# Designing a minibinder against a GntR family regulator

The target, a GntR family transcriptional regulator from Bacillota: MFILDYKTKIPIYEQIQSQVINFIALGLLKPNQQLPAVRQLASDLGVNPNTVAKAYQELEKQGYIVSQTGRGTFISDSKAALTSLKKDYLSELKALLVKMKAINVPILEISEVVNSIFEERGIQ

The starting design, a helical minibinder of 63 residues: DRERLRRAREVLRELMRRLERVIERMRRGEDSDELREEYSDLIIAIPLIMFIIRTLMEELANQ

Structure prediction before any mutation:
Amino acid sequence: MFILDYKTKIPIYEQIQSQVINFIALGLLKPNQQLPAVRQLASDLGVNPNTVAKAYQELEKQGYIVSQTGRGTFISDSKAALTSLKKDYLSELKALLVKMKAINVPILEISEVVNSIFEERGIQ
Amino acid sequence: DRERLRRAREVLRELMRRLERVIERMRRGEDSDELREEYSDLIIAIPLIMFIIRTLMEELANQ
């Protein structure tokens, strides 16, 4: 039995959501590409199909995927998916910055982190 | 496309290397929230990337 019976702080359905979103962000899942069927993925993970179904329902609610009865589940081909991804990441960043402000992290240190990440892409 | 398949295979290889390291840490007795979360992330990501690879291989074979 695989370790997905292993207790984690993050619910399994949220972890499934995050991995799908991550592969979209990496360009590995493109618009109109098919995801595994709910039952197949649940079997592969050793989890209740309702857990995968909940993850897919949340992804569809956020605009990342669309379900087509009798055809399967596909990555959304609308700009809404990319817009939702950007919005989610900016919201997460804002929440973290509020916490950093509360403990008086200087903005200069925050700027150094941002510059180190974005400037590395320009160096060869 | 062929480049996306190459990238997906690279991702799978890295995920498998990370999983091997996580399993070894568990065998040595490590048990932390971060280790559990890493294991769960890998166990979820690997079937997804394998499905992506299979789908891309099928698409390229049908061209």

The site centred on the target's helical residues I16, Q19, F23, L41 and L45, flanked by an N-terminal loop (F2 to I10) and a second loop (G27 to P36). Binder helix 2 lay across it, presenting I44, L48, F51 and I52, while helix 1 reached the target's L26, L28 and K30.

All structures and binding changes here were computed by a model, not observed. Each step made substitutions in the running best, initially the starting design.

## 1. R36->Y/F51->M

Consider R36->Y/F51->M. Relative to the running best, predicted affinity was greatly lowered. Binder F51 had rested on the target's Q34, L35 and P36, while R36 only grazed the N-terminal loop. The variant could not be placed reliably. Losing a flat ring against proline may have been costly, but the two substitutions could not be separated.

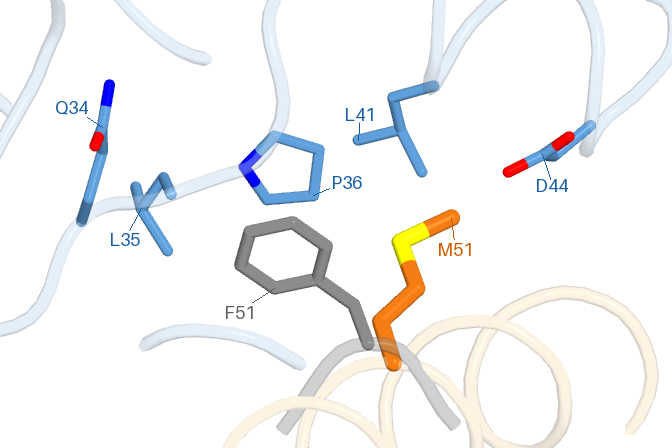
F51->M near target Q34, L35 and P36, with the old side chain gray, the new one orange and target residues blue. Only one of the repeated predictions is pictured each time, with dashes for its possible hydrogen bonds; the description keeps to bonds found in a majority of the models.

## 2. R4->T/I43->R

The R4->T/I43->R variant was set against the running best, and its predicted binding was inferior. Binder T4 hydrogen-bonded to target K30, removing a like-charge pairing but giving up contacts with L28 and Q33. Binder R43 exchanged packing on target L4 for a hydrogen bond to the L45 backbone, perhaps a poor trade in nonpolar surroundings.

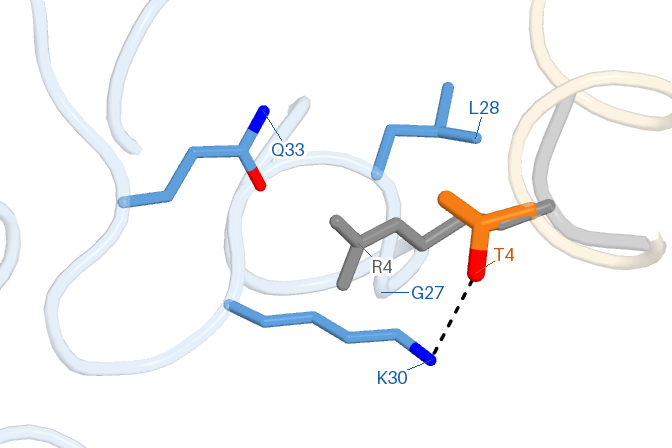
R4->T near target L28, K30 and Q33.

## 3. A8->R/R36->Y/I44->L

With A8->R/R36->Y/I44->L, predicted binding went down sharply. No dependable complex emerged. Binder I44 had nestled among target L4, Q15, I16, Q19 and L45, where even an isomer might fit badly. However, Y36 was shared with step 1 and was also a suspect.

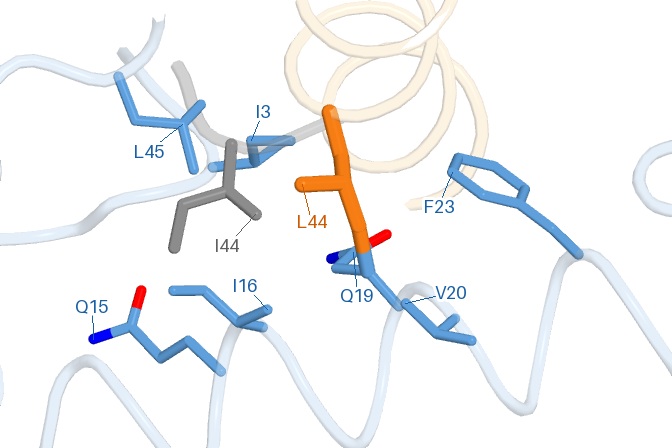
I44->L near target Q15, I16, Q19 and L45.

## 4. A8->L/S40->Q/D41->H

Consider A8->L/S40->Q/D41->H. Predicted affinity was much reduced. Binder L8 met target L28, and binder Q40 reached L4, D5 and Q15, bonding to the D5 backbone. H41 kept the backbone hydrogen bond to target Q19. Binder D33 stopped packing on target K9, but the contacts hardly explained so large a loss.

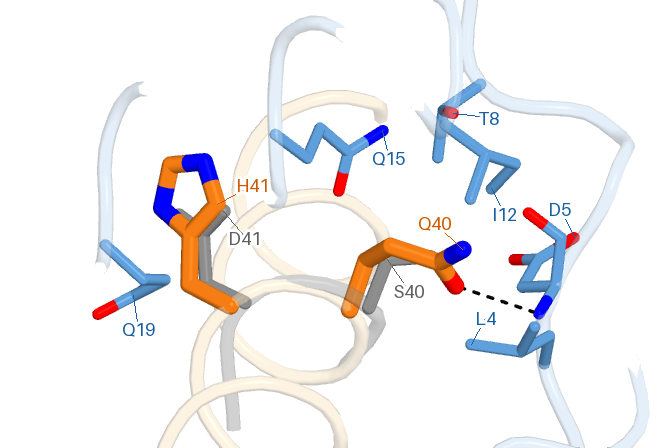
S40->Q and D41->H near target L4, D5, Q15 and Q19.

## 5. E37->Y/I52->S

Set against the running best, E37->Y/I52->S was far inferior in modelled binding. Binder Y37 kept target I10 and added Q15. Binder S52 hydrogen-bonded to target Q33 and the L28 backbone, but abandoned isoleucine's packing on F23 and L29. A small hydroxyl probably could not replace that hydrophobic cover.

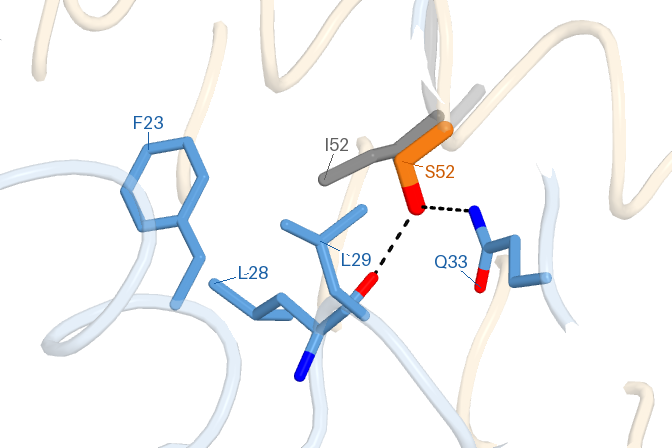
I52->S near target F23, L28, L29 and Q33.

## 6. A8->G/F51->W

When A8->G/F51->W was made, predicted binding stayed about level. Binder position 8 remained marginal. W51 still lay on target L35 and P36 and hydrogen-bonded to the Q34 backbone, though binder I44 lost target L45. A larger ring seemed acceptable here, but the running best was unchanged.

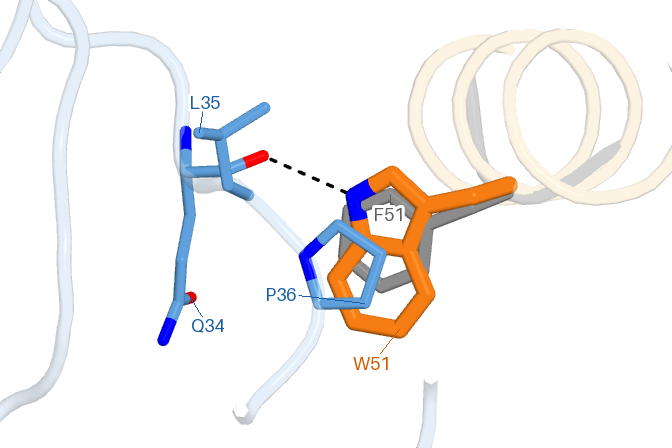
F51->W near target Q34, L35 and P36.

## 7. S40->L/I49->M

Consider S40->L/I49->M. Computed affinity fell a long way. Binder S40 had brushed target L4, T8 and Q15, whereas leucine found no lasting partner. Binder M49 kept target F23 and added L28, while D33 lost its packing on K9. Leucine may have suited the partly polar space at position 40 poorly.

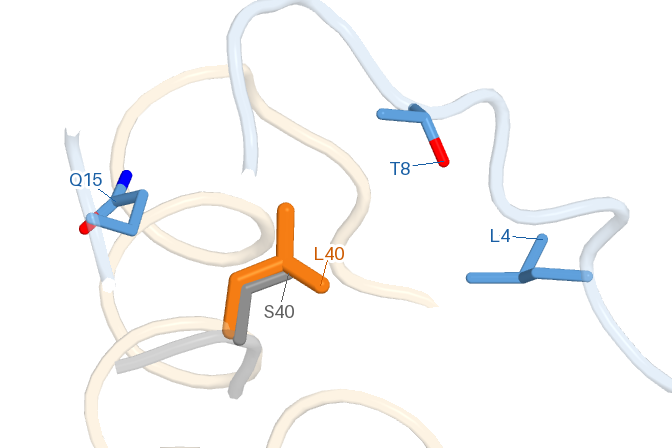
S40->L near target L4, T8 and Q15.

## 8. D31->Q/Y39->W

The D31->Q/Y39->W variant was predicted to bind less well than the running best. Binder loop position 31 stayed clear of the target. W39 gained a hydrogen bond to the target's I3 backbone, while binder D33 again lost packing on K9. These small shifts gave no clear cause.

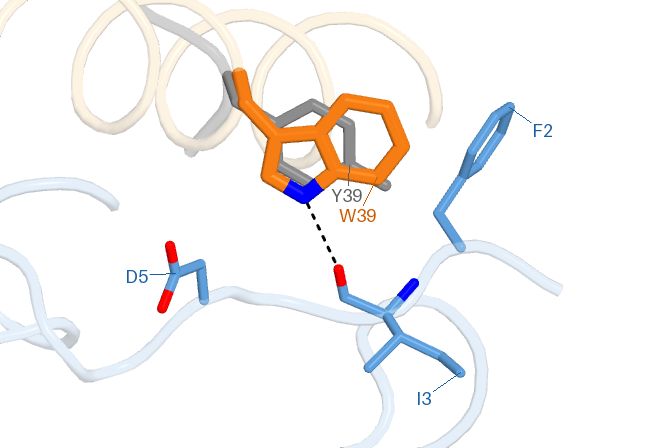
Y39->W near target F2, I3 and D5.

## 9. V11->I/L48->V

With V11->I/L48->V, modelled binding dropped steeply. Binder I11 touched target L28 just as valine had. Binder L48 had spanned target F23, P36 and L41, but V48 reached only F23. The shorter side chain probably left this hydrophobic pocket underfilled.

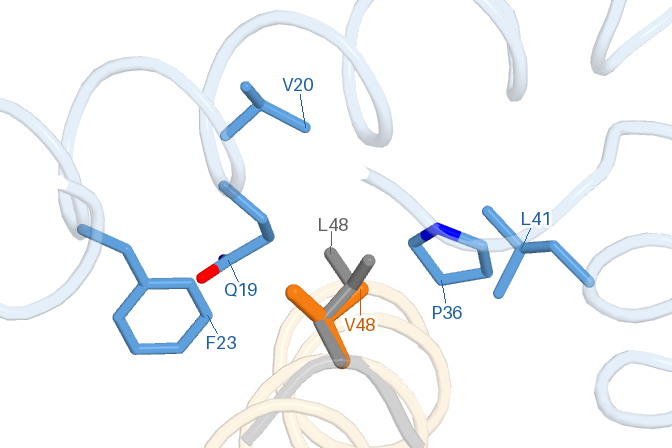
L48->V near target F23, P36 and L41.

## 10. R7->F/S40->Y

Consider R7->F/S40->Y. Predicted affinity was lowered. Binder F7 retained packing on target L28 but could not supply arginine's hydrogen bond to the L26 backbone. Binder Y40 settled against target Y6 and T8. Either the missing bond or the added bulk could have been responsible.

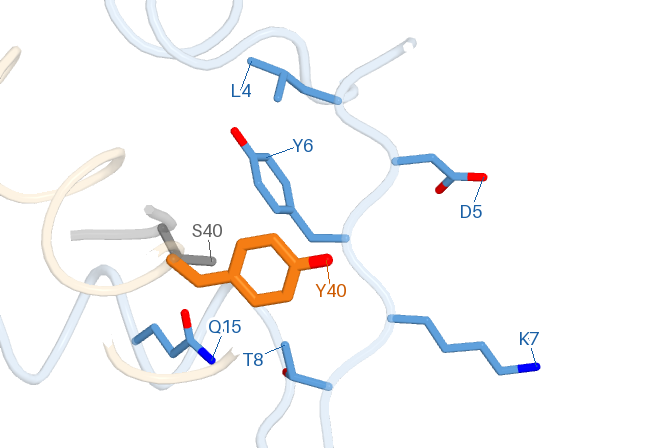
S40->Y near target Y6, T8 and Q15.

## 11. R36->F/S40->F/L48->Y

Against the running best, R36->F/S40->F/L48->Y was far inferior in predicted binding. Its position on the target was left uncertain. Tyrosine at binder 48 may have overfilled the pocket of target F23, P36 and L41, although large rings at 36 and 40 had also appeared in earlier losses.

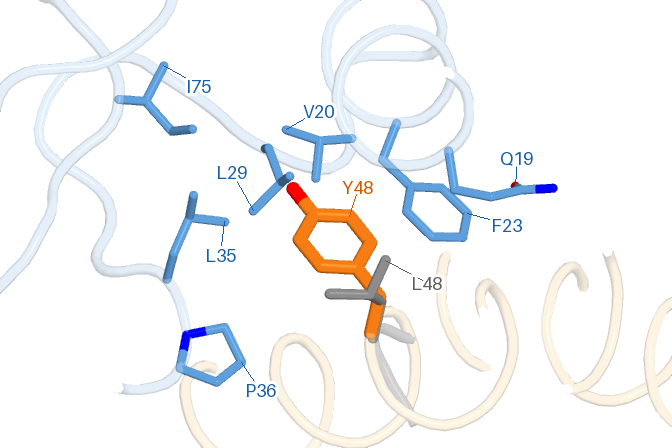
L48->Y, laid onto the earlier design's pose, near target F23, L35 and P36.

## 12. S40->M/I43->N

When S40->M/I43->N was made, computed binding went down. Binder M40 leaned on target Q15. Binder N43 lost isoleucine's packing on target L4 and only skimmed F2, I3 and L45. Together with step 2, this suggested that position 43 preferred a nonpolar side chain.

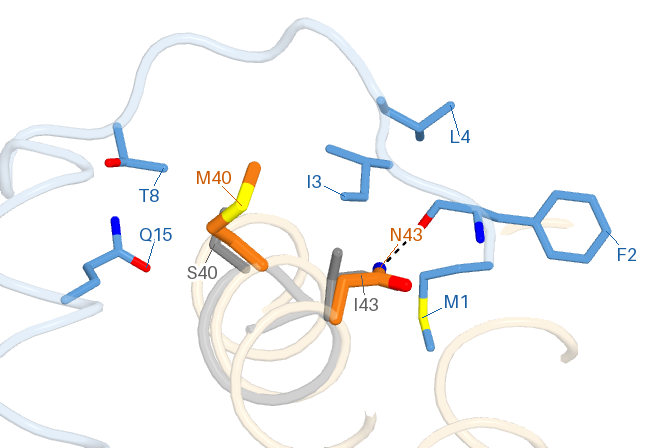
I43->N and S40->M near target F2, I3, L4 and Q15.

## 13. R36->H/E37->N

Consider R36->H/E37->N. Predicted affinity was raised, and this became the running best. Binder H36 packed on target K7, which arginine had only grazed. N37 kept target I10 and added hydrogen bonds to T8 and the K9 backbone. Binder I23, Y39 and S40 gained packing on target F2, D5 and T8 respectively, although D41 lost its bond to Q19.

Asparagine's short amide can both donate and accept hydrogen bonds, which suits an exposed loop, and histidine removed a full positive charge near the target's lysines. The pair plausibly seated the loop better, and shared the credit.

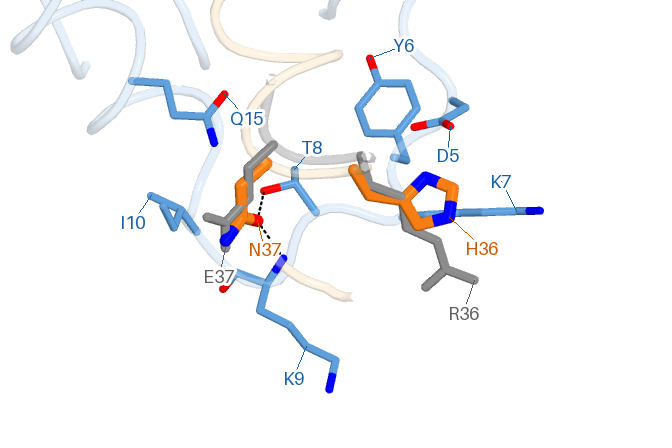
E37->N and R36->H near target K7, T8, K9 and I10.

## 14. I44->E/F51->R/R54->E

The I44->E/F51->R/R54->E variant was set against the new running best, and its predicted binding was far inferior. No trustworthy arrangement was found. Binder R54 had been peripheral, but I44 had packed on target I16 and L45, and F51 on L35 and P36. Burying charges against such surfaces was probably expensive.

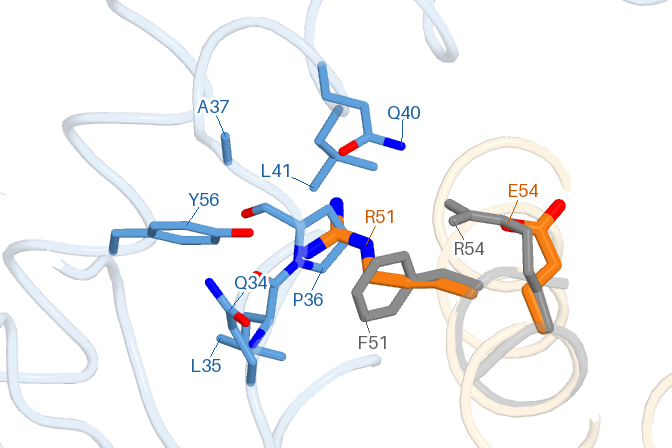
F51->R and R54->E, laid onto the earlier design's pose, near target Q34, L35, P36 and Q40.

## 15. A45->L/F51->V

With A45->L/F51->V, predicted binding went down heavily. Again the binder had no reliable placement. Binder A45 had sat against target Q19, perhaps leaving little room for leucine, while valine at 51 lacked the breadth to cover target Q34, L35 and P36.

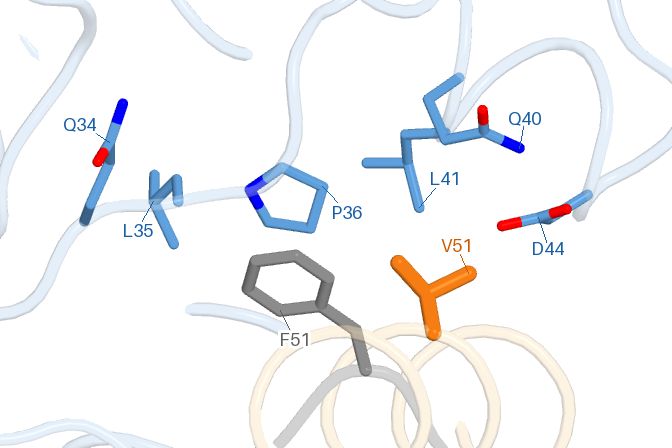
F51->V near target Q34, L35 and P36.

## 16. R4->N/V11->W/S40->F

Consider R4->N/V11->W/S40->F. Modelled affinity was greatly lowered. Binder N4 kept target K30 but lost hydrogen bonds to Q33 and the L28 backbone. W11 spread over target F23, L26 and L28. F40 traded contacts with target T8 and Q15 for I12. Binder L19 and I23 left target F2, and N37 lost its K9 bond, so the new bulk may have unseated the N-terminal loop.

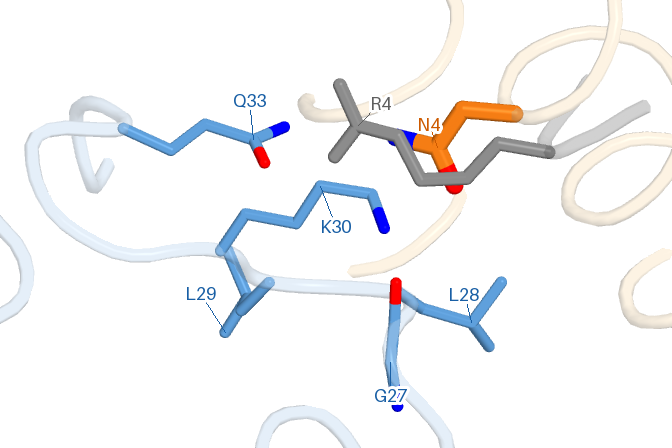
R4->N near target L28, K30 and Q33.

## 17. L19->T/A45->G/L48->E

Compared with the running best, L19->T/A45->G/L48->E was far weaker in predicted binding. The model could not settle on a complex. Binder L19 had packed on target F2, and A45 on Q19. Glycine tends to loosen helices, and glutamate at 48 would face the oily F23, P36 and L41 pocket, so several causes were plausible.

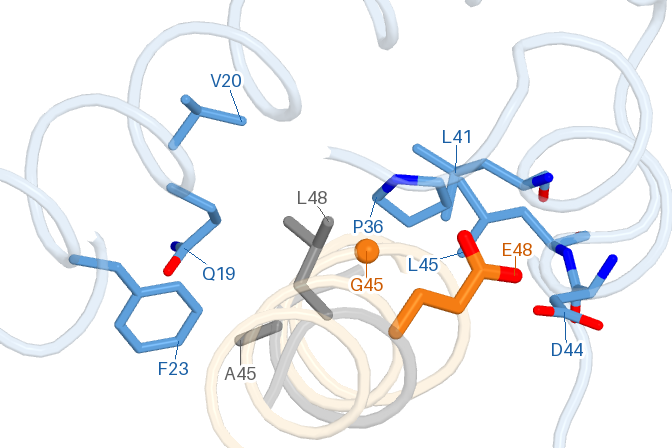
L48->E and A45->G, laid onto the earlier design's pose, near target Q19, F23, P36 and L41.

## 18. R4->T/D41->S/P47->V

When R4->T/D41->S/P47->V was made, predicted binding went up, and the variant became the running best. Binder T4 packed on target L28 and K30 without arginine's hydrogen bonds. S41 made backbone hydrogen bonds to target Q15 and Q19, which aspartate had only brushed. V47 kept target L45 and added D44, and binder I46 gained target F2 as I23 lost it.

Replacing proline restored a backbone NH and may have steadied helix 2, while a small neutral serine may have allowed a closer approach. None was tested alone, and R4->T had also been part of the loss in step 2.

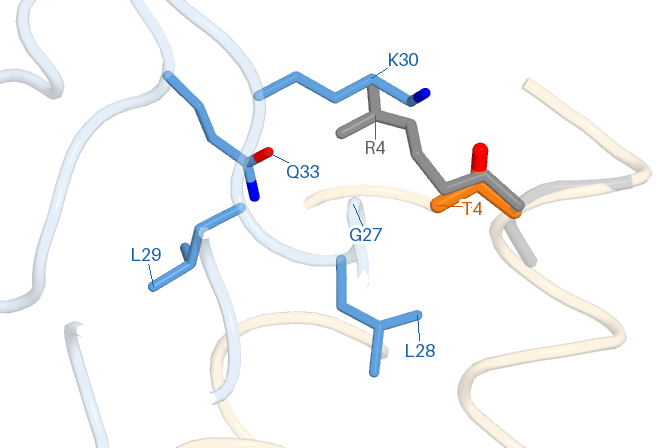
R4->T near target L28, K30 and Q33.

## 19. M26->V/Y39->F/F51->W

Consider M26->V/Y39->F/F51->W. Predicted affinity was neither clearly raised nor lowered, so the running best stood. Binder W51 again bonded to the target's Q34 backbone. F39 gave up tyrosine's contacts with target I3, L4 and D5, V26 made no lasting contact, and binder H36 and N37 loosened their hold on target K7 and T8. Gains and losses may have cancelled.

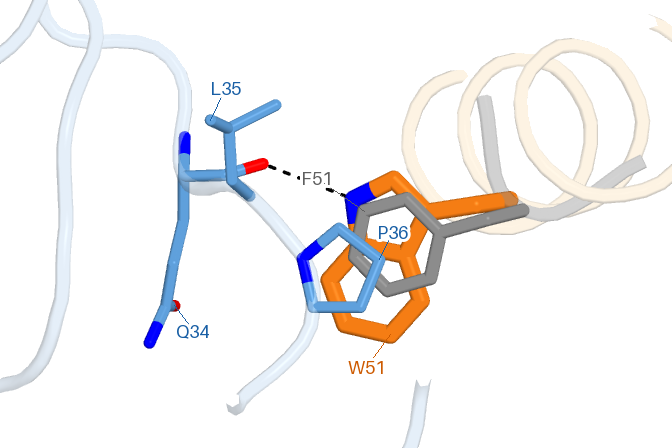
F51->W near target Q34, L35 and P36.

## What this target wants

The best design came from step 18 and carried R4->T/R36->H/E37->N/D41->S/P47->V. It was predicted to bind far better than the start, with a confidently modelled interface.

Its sequence: DRETLRRAREVLRELMRRLERVIERMRRGEDSDELHNEYSSLIIAIVLIMFIIRTLMEELANQ

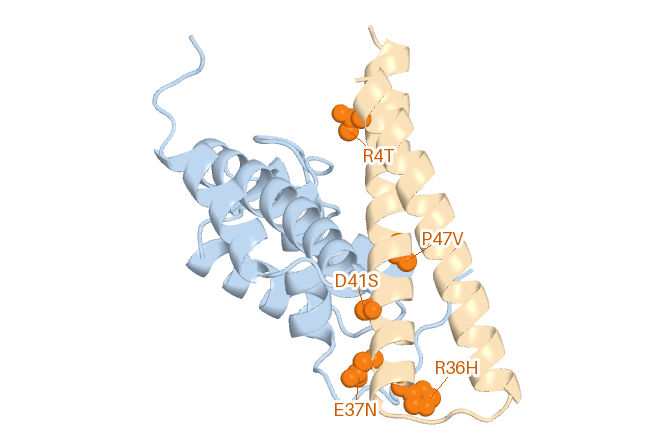
The final complex, with the target pale blue, the binder pale orange and side chains differing from the start as orange spheres.

The predictions favored a closely fitted hydrophobic face on binder helix 2: I43 on target F2 and L4, I44 on I16 and L45, L48 among F23, P36 and L41, and I52 on F23 and L29. Binder position 51 suited an aromatic ring, phenylalanine or tryptophan, over target P36. Valine at 47 accompanied a gain, and helix 1 contributed R7 and V11 at target L28, and M16 and L19 at F2.

Toward the target's N-terminal loop and its Q15 and Q19, the predictions favored compact polar residues: binder H36, N37, S40 and S41. Because substitutions came in groups, each preference remained an inference. They argued against polar or charged residues on the hydrophobic face, resizing L48, tyrosine or phenylalanine at 36, and anything larger than serine at 40, even when it added contacts.